# Mutational analysis of a minibinder against a Bifidobacterium peptidase-domain protein

The target is a Peptidase S24/S26A/S26B/S26C domain-containing protein from Bifidobacterium.

Target sequence: MTQQSESQAMAHEATLFVMQMAGDSMINAGIHNGDLLIVDRSLAPVPGDVVAAVMDDEIAIKRLVSRAGITILHAENPRYPDYMPSNGASPAIWGIVTDVIHPLISSSDRRTTASANTSTPTTLVPAC

Starting binder sequence: PSEPDRIRLRLPIAARFAPSPAEADAQRAAIADALKNGEYELTSSDGVRYRVIEKELDEAENTVTLLAAPLR

Predicted structure:
């Protein structure tokens, strides 16, 4: 039987991971390119969770959403379409994002966010 | 606030997508470098914010250990 504190410590180590966000598909959820994400592989995903989903041998960060009984992967950025599994299967979920680790922004970055491209991200200005 | 409110996390670094071991190693190295050179806050899914106060990188095991204290 799987017990013992020592075994649990090793199993706990195997269930939480850090990975890095790439891109801007979750910007409206406050997750930015370069942020670090804590992903828990021991949890069962439910609608509303932010998940690390396996898509074409890649991991993509999405919100799990239920619409009319169908589970879809939703990007928190209107530029990106929803993903629905084409074969009716549930999406393959690698793990659930439980924490976002944000770099602290330097004072020069704070001034930059107050300057010309001051609108909230992405809507008016293409990638610089 | 009490010192026992701190959390300690030992986190293996995972590659986001890595079709080869070399690409996986490059992604892990980039995360390790970012953690070494930066200061960080952690926001949990329930909205609790933490300041990362200590970071320890184990490059041989590709893991990072974070000590974080809740913001008040």
């Amino acid at each position: 039987m799987t017990q013992q504190s020592e075994s649990q410590a090793m199993a706990h180590e195997a269930t939480l991971f850090v990975m890095q966000m790439a891109g801007d598909s979750m910007i409206n959820a406050g997750i930015h390119n370069g942020d670090l994400l804590i992903v828990d592989r021991s949890l069962a995903p439910v609608p509303g969770d932010v998940v690390a989903a396996v898509m074409d041998d890649e991991i993509a960060i999405k919100r799990l959403v239920s619409r009319a009984g169908i589970t879809i992967l939703h990007a928190e950025n209107p530029r990106y379409p929803d993903y629905m599994p084409s074969n009716g299967a549930s999406p393959a979920i690698w793990g659930i994002v439980t924490d976002v680790i944000h770099p602290l922004i330097s004072s020069s970055d704070r001034r930059t966010t107050a300057s010309a491209n001051t609108s909230t991200p992405t809507t008016l200005v293409p990638a610089c | 606030p009490s010192e026992p409110d701190r959390i300690r996390l030992r986190l293996p670094i995972a590659a986001r997508f890595a079709p080869s071991p070399a690409e996986a190693d490059a992604q892990r190295a980039a995360i390790a470098d970012a953690l070494k050179n930066g200061e960080y806050e952690l926001t949990s899914s329930d909205g609790v914010r933490y300041r990362v106060i200590e970071k320890e990188l184990d490059e041989a095991e590709n893991t990072v250990t974070l000590l974080a204290a809740p913001l008040r």

All structures and effects reported here come from modelling and remain untested by experiment.

## 1. E41S

E41S is predicted to be harmless, with no clear gain, so the starting design remains the incumbent. In the binder's second strand, E41 forms a backbone hydrogen bond with target H102 and packs against target L104. Serine loses the packing but keeps the bond, suggesting that the main chain matters more here than the side chain.

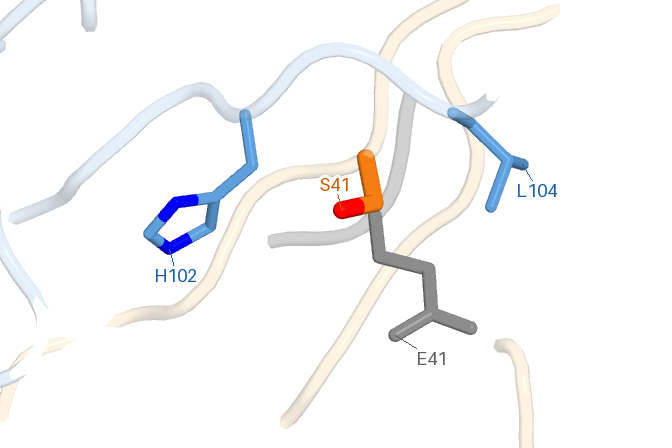
E41S beside target H102 and L104, with the old side chain in gray, the new one in orange and target residues in blue. Each close-up shows one of several predicted models, with close polar atoms joined by dashes; only those that persist from model to model count as bonds in the text.

## 2. L11I and R16Q

Together, L11I and R16Q are predicted to be harmful. In the binder's first strand, isoleucine meets the same target residues as leucine: L16, F17, V18 and I38. In the following loop, R16 packs on target I59 and hydrogen-bonds to its backbone, whereas glutamine packs on target M19 and bonds to the backbone of Q20. Binder T43 gains a hydrogen bond to target H102. Losing I59 is a plausible cost, although the β-branched isoleucine may also fit less well.

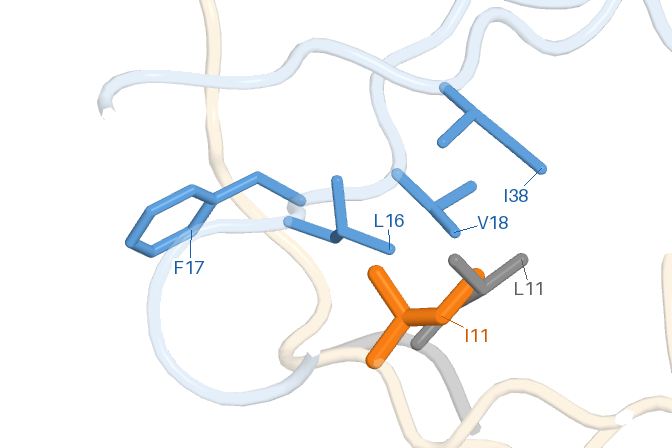
L11I with target L16, F17, V18 and I38.

## 3. R10K and R16D

The pair R10K and R16D is predicted to be damaging. Binder R10 only grazes target L16, and lysine makes no lasting contact. Aspartate at position 16 gives up the hold on target I59 without replacing it, while binder F17 moves from target E58 to W94. A short, acidic side chain is probably a poor substitute for arginine this close to the acidic E58.

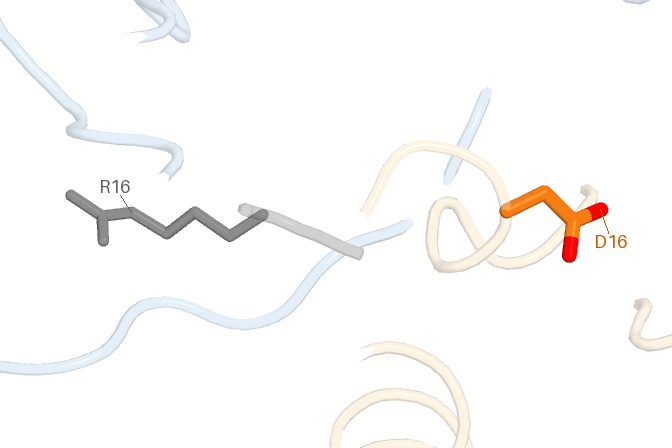
R16D, with the old binder superimposed on the new pose and no target residue near enough to show.

## 4. I13L and R16W

Combining I13L with R16W is predicted to be harmful. Binder loop residue I13 rests on target V18, a contact that leucine does not maintain here. Tryptophan packs against target M19 and I59 but lacks arginine's hydrogen bond. New contacts from binder F17 to target I59 and from binder T43 to target H102 apparently fail to offset these losses.

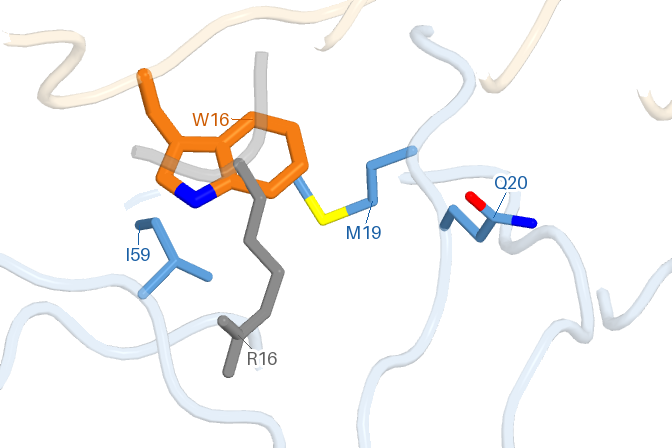
R16W near target M19, Q20 and I59, with the old binder overlaid on the new pose.

## 5. R16A and S45D

A damaging effect is predicted for R16A with S45D. Alanine still touches target I59, now joined by binder F17, but its side chain cannot donate a hydrogen bond. In the loop after the binder's second strand, D45 keeps serine's packing and backbone bond with target T98. The visible loss is thus at position 16, although the added charge at 45 may contribute.

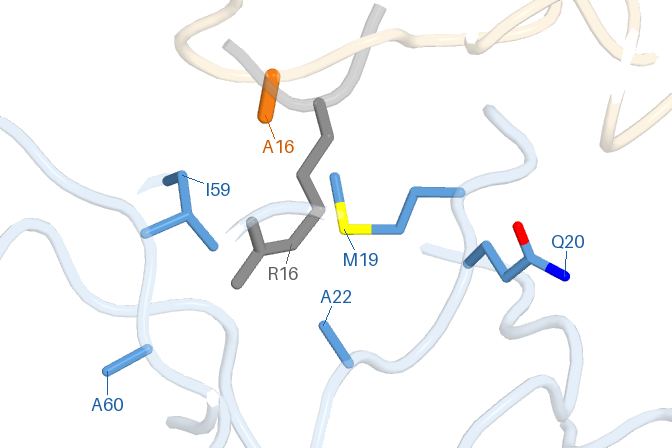
R16A among target M19, Q20, A22, I59 and A60.

## 6. R16F and L42A

R16F and L42A are jointly predicted to be harmful. Phenylalanine packs on target I59 and W94 without arginine's hydrogen bond, and binder F17 also reaches I59. In the binder's second strand, L42 lies against target D99 and I101, whereas alanine only brushes V100 and I101. Each of these R16 replacements loses the side-chain bond to I59, which suggests that it is valuable, but each comes with a second mutation.

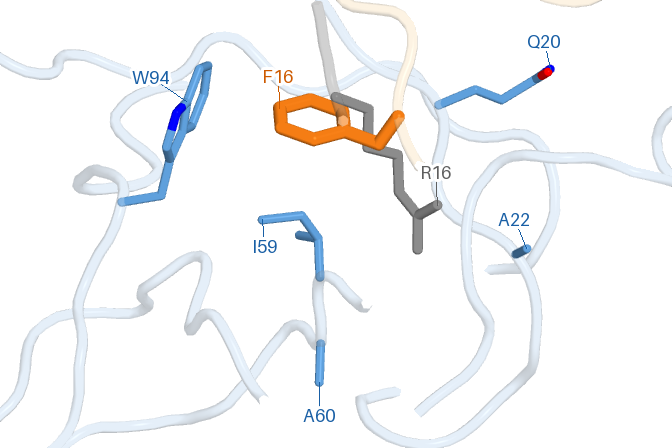
R16F with target Q20, A22, I59, A60 and W94.

## 7. L9F

L9F is predicted to be advantageous, and this design becomes the incumbent. Leucine in the binder's first strand makes only marginal contact with target L16 and I38, while phenylalanine packs properly against I38. The larger ring probably fills space that leucine leaves open, extending the hydrophobic patch that binder L11 already covers.

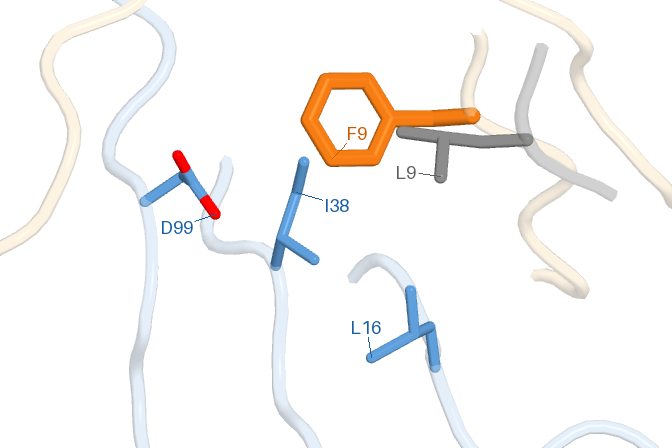
L9F next to target L16, I38 and D99.

## 8. F9L and F17R

F9L with F17R is predicted to be damaging. Restoring leucine again loosens the contact with target I38. Binder F17 lies against target D57 and E58 in the incumbent; arginine loses D57 but packs on E58 and forms a salt bridge with it. Since the reversion undoes a known predicted gain, this result says little against arginine itself.

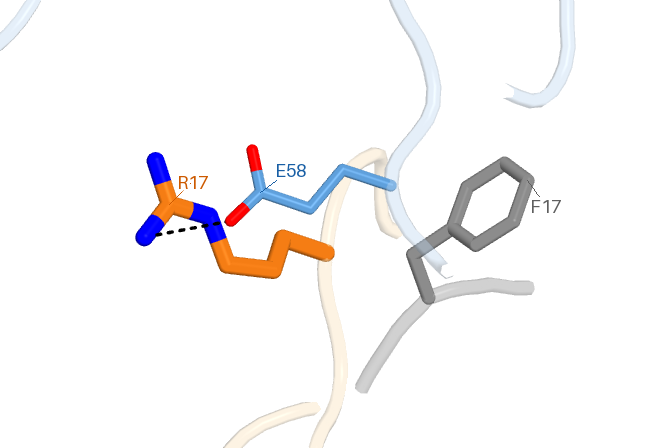
F17R and target E58, with the old binder superimposed on the new pose.

## 9. L42F

On its own, L42F is predicted to be harmful. Phenylalanine keeps leucine's contact with target I101 but loses D99, and the binder shifts. Binder Y40 gains packing on target L36, but T43 loses its backbone bond to target V100, and S45 loses both its bond and its packing with target T98. The ring seems too bulky for this site, prying apart one end of the strand pairing.

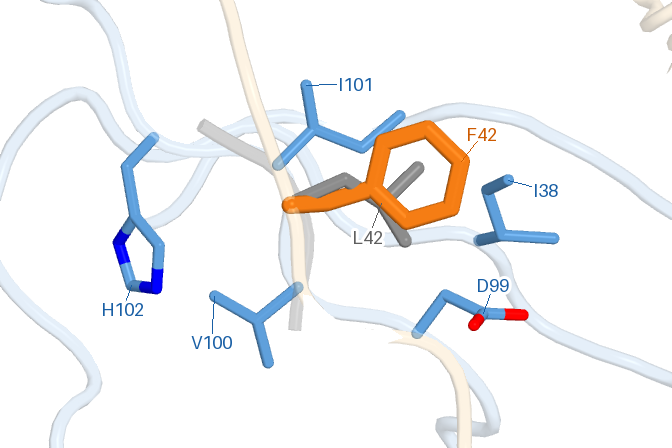
L42F with target I38, D99, V100, I101 and H102.

## 10. L11Y and I13V

L11Y and I13V together are predicted to be severely damaging. In the incumbent, binder L11 sits against target L16, F17, V18 and I38, and binder I13 also covers V18. The variant cannot be placed reliably, so its contacts are unknown. A large, hydroxyl-bearing tyrosine may not fit this hydrophobic patch, and valine may cover it less well.

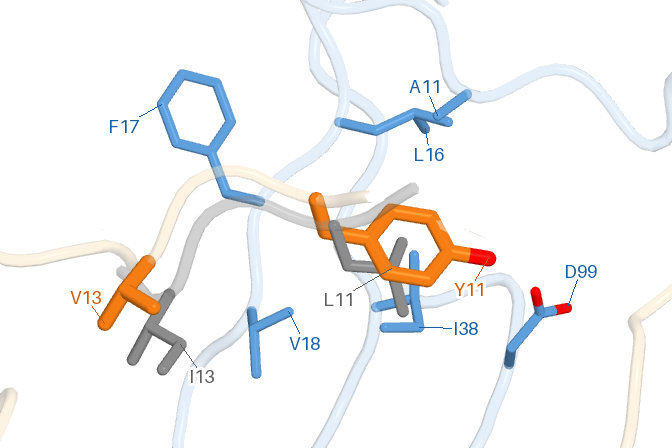
L11Y and I13V near target A11, L16, F17, V18, I38 and D99.

## 11. I13L and P19Q

The model predicts a harmful effect for I13L with P19Q. This time leucine retains isoleucine's packing on target V18, and neither proline nor glutamine at binder position 19 holds a target contact. The contacts therefore leave the result unexplained, though removing proline could make the loop more flexible.

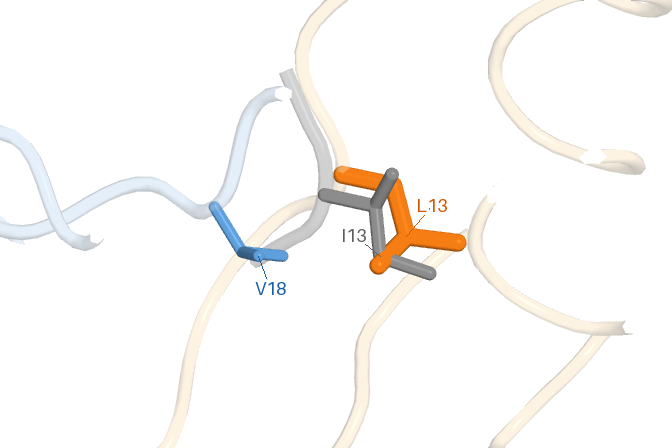
I13L beside target V18.

## 12. R10H and L66E

R10H combined with L66E is predicted to be very harmful. Binder R10 and L66 only skim target L16 and I101, respectively, yet the variant has no dependable binding pose. One possibility is that L66, in the fourth strand, supports the binder's fold, and that a charge is poorly accommodated there and near the nonpolar I101.

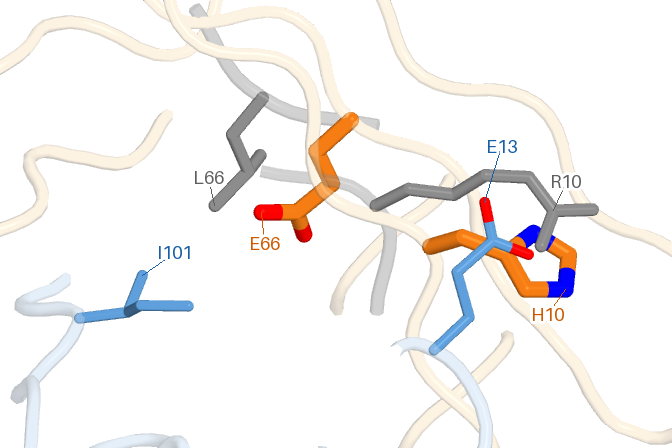
R10H and L66E with target E13 and I101.

## 13. F9L and F17K

Pairing F9L with F17K is predicted to be strongly damaging. Leucine again makes only slight contact with target L16 and I38. Lysine at binder position 17 packs on target E58, but loses phenylalanine's contact with D57 and forms no salt bridge. Packing is thus reduced at both sites without visible compensation, although this may not account for so large a drop.

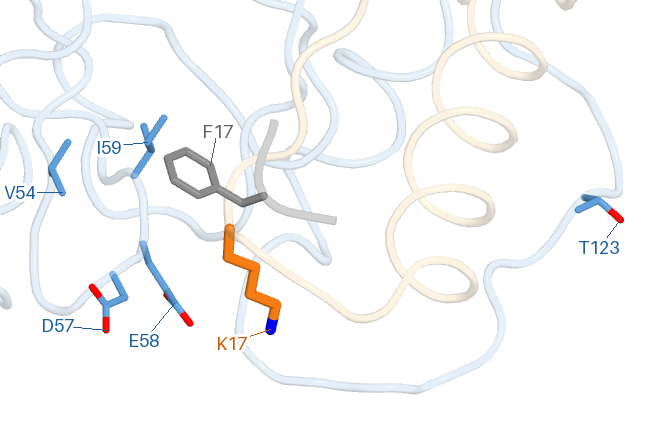
F17K among target V54, D57, E58, I59 and T123.

## 14. N37R and G38Y

N37R and G38Y are predicted to be helpful, and both join F9 in the new incumbent. Position 37, at the end of the binder's helix, makes no persistent target contact as asparagine or arginine. Neither does G38 in the adjoining loop, but tyrosine packs on target P103. As the pose shifts, binder Y40 gains target L36 and binder V64 gains target V18, while binder E39 loses its packing on target L104. Aromatic rings pack well against proline, making Y38 the likelier contributor, but neither mutation is tested alone.

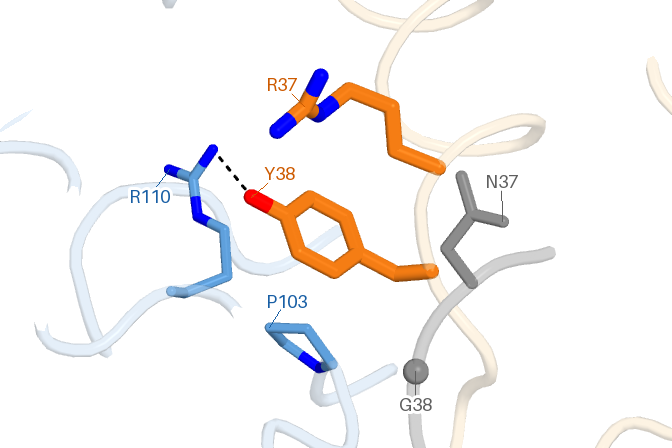
G38Y and N37R with target P103 and R110.

## 15. Q27W and A30E

The helix mutations Q27W and A30E are predicted to be highly damaging. Unlike glutamine, W27 packs on L124 near the target's C-terminus. E30, like alanine, only grazes target Q20 and L124, and it also brushes T123. Meanwhile, binder A14 loses target F17, binder F17 trades target E58 for W94, and binder T43 loses its backbone bond to target V100. The bulkier helix face appears to gain a peripheral contact at the expense of the central interface.

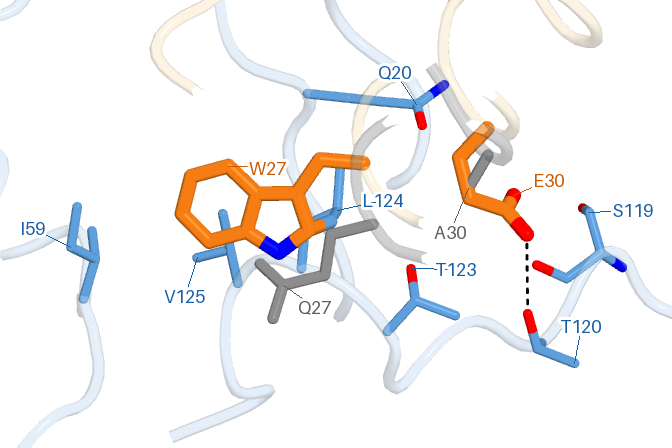
A30E and Q27W near target Q20, I59, S119, T120 and T123 to V125.

## 16. F17K and A34N

F17K with A34N is predicted to be advantageous, and both mutations enter the incumbent. Lysine gives up phenylalanine's contact with target D57 but packs on E58 and forms a salt bridge with it, and binder R16 now bridges to E58 too. In the helix, N34 touches target Q20 as lightly as alanine does. Binder I31 loses target Q20, and binder Y40 loses target L36.

Charge pairing with E58 plausibly drives the gain, though N34 may contribute. Unlike in step 13, K17 is here accompanied by F9, N34, R37 and Y38, so its value may depend on the rest of the binder.

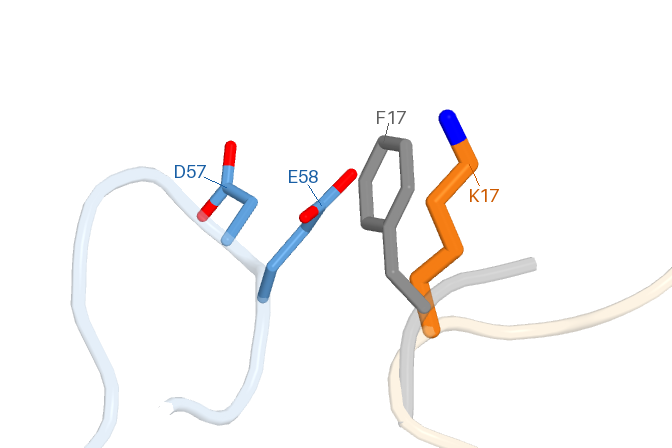
F17K beside target D57 and E58.

## Final design

The best design overall is that of step 16, carrying L9F, F17K, A34N, N37R and G38Y. It is predicted to be far better than the starting design, and its interface is modelled with confidence.

Final binder sequence: PSEPDRIRFRLPIAARKAPSPAEADAQRAAIADNLKRYEYELTSSDGVRYRVIEKELDEAENTVTLLAAPLR

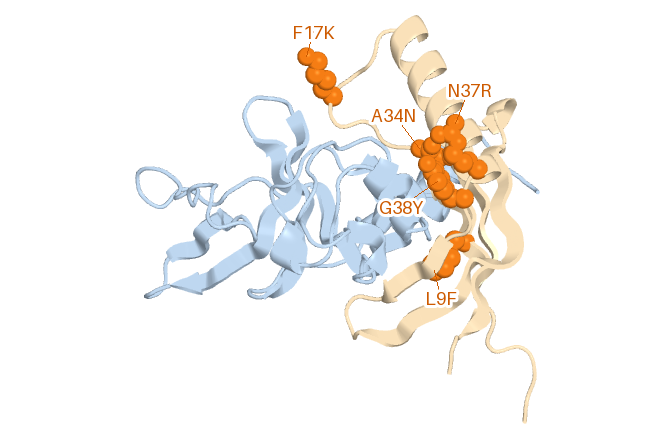
The final complex, with the target in pale blue, the binder in pale orange and side chains that differ from the start as orange spheres.

## What the predictions favor

The predictions favor backbone pairing along two target segments. Binder P12 and A14 hydrogen-bond to target V18, while binder E39, E41, T43 and S45 bond to target L104, H102, V100 and T98, respectively. Position 41 tolerates a smaller side chain that preserves this pairing.

The hydrophobic patch of target L16, F17, V18 and I38 is best served by phenylalanine at binder position 9, leucine at 11 and isoleucine at 13. Against target I101, position 42 favors leucine over phenylalanine and possibly alanine. Binder tyrosines 38 and 40 cover target P103, with Y38 also reaching I105. Near target E58, basic residues appear suitable: arginine at binder position 16, which also makes a backbone bond with target I59, and lysine at 17, in a design that retains F9.

The clearest change to avoid is an aromatic ring at position 42, which disrupts the strand pairing. Paired mutations also argue, less directly, against replacing R16, reverting F9, placing tyrosine at 11 or a charge at 66, and enlarging helix positions 27 and 30.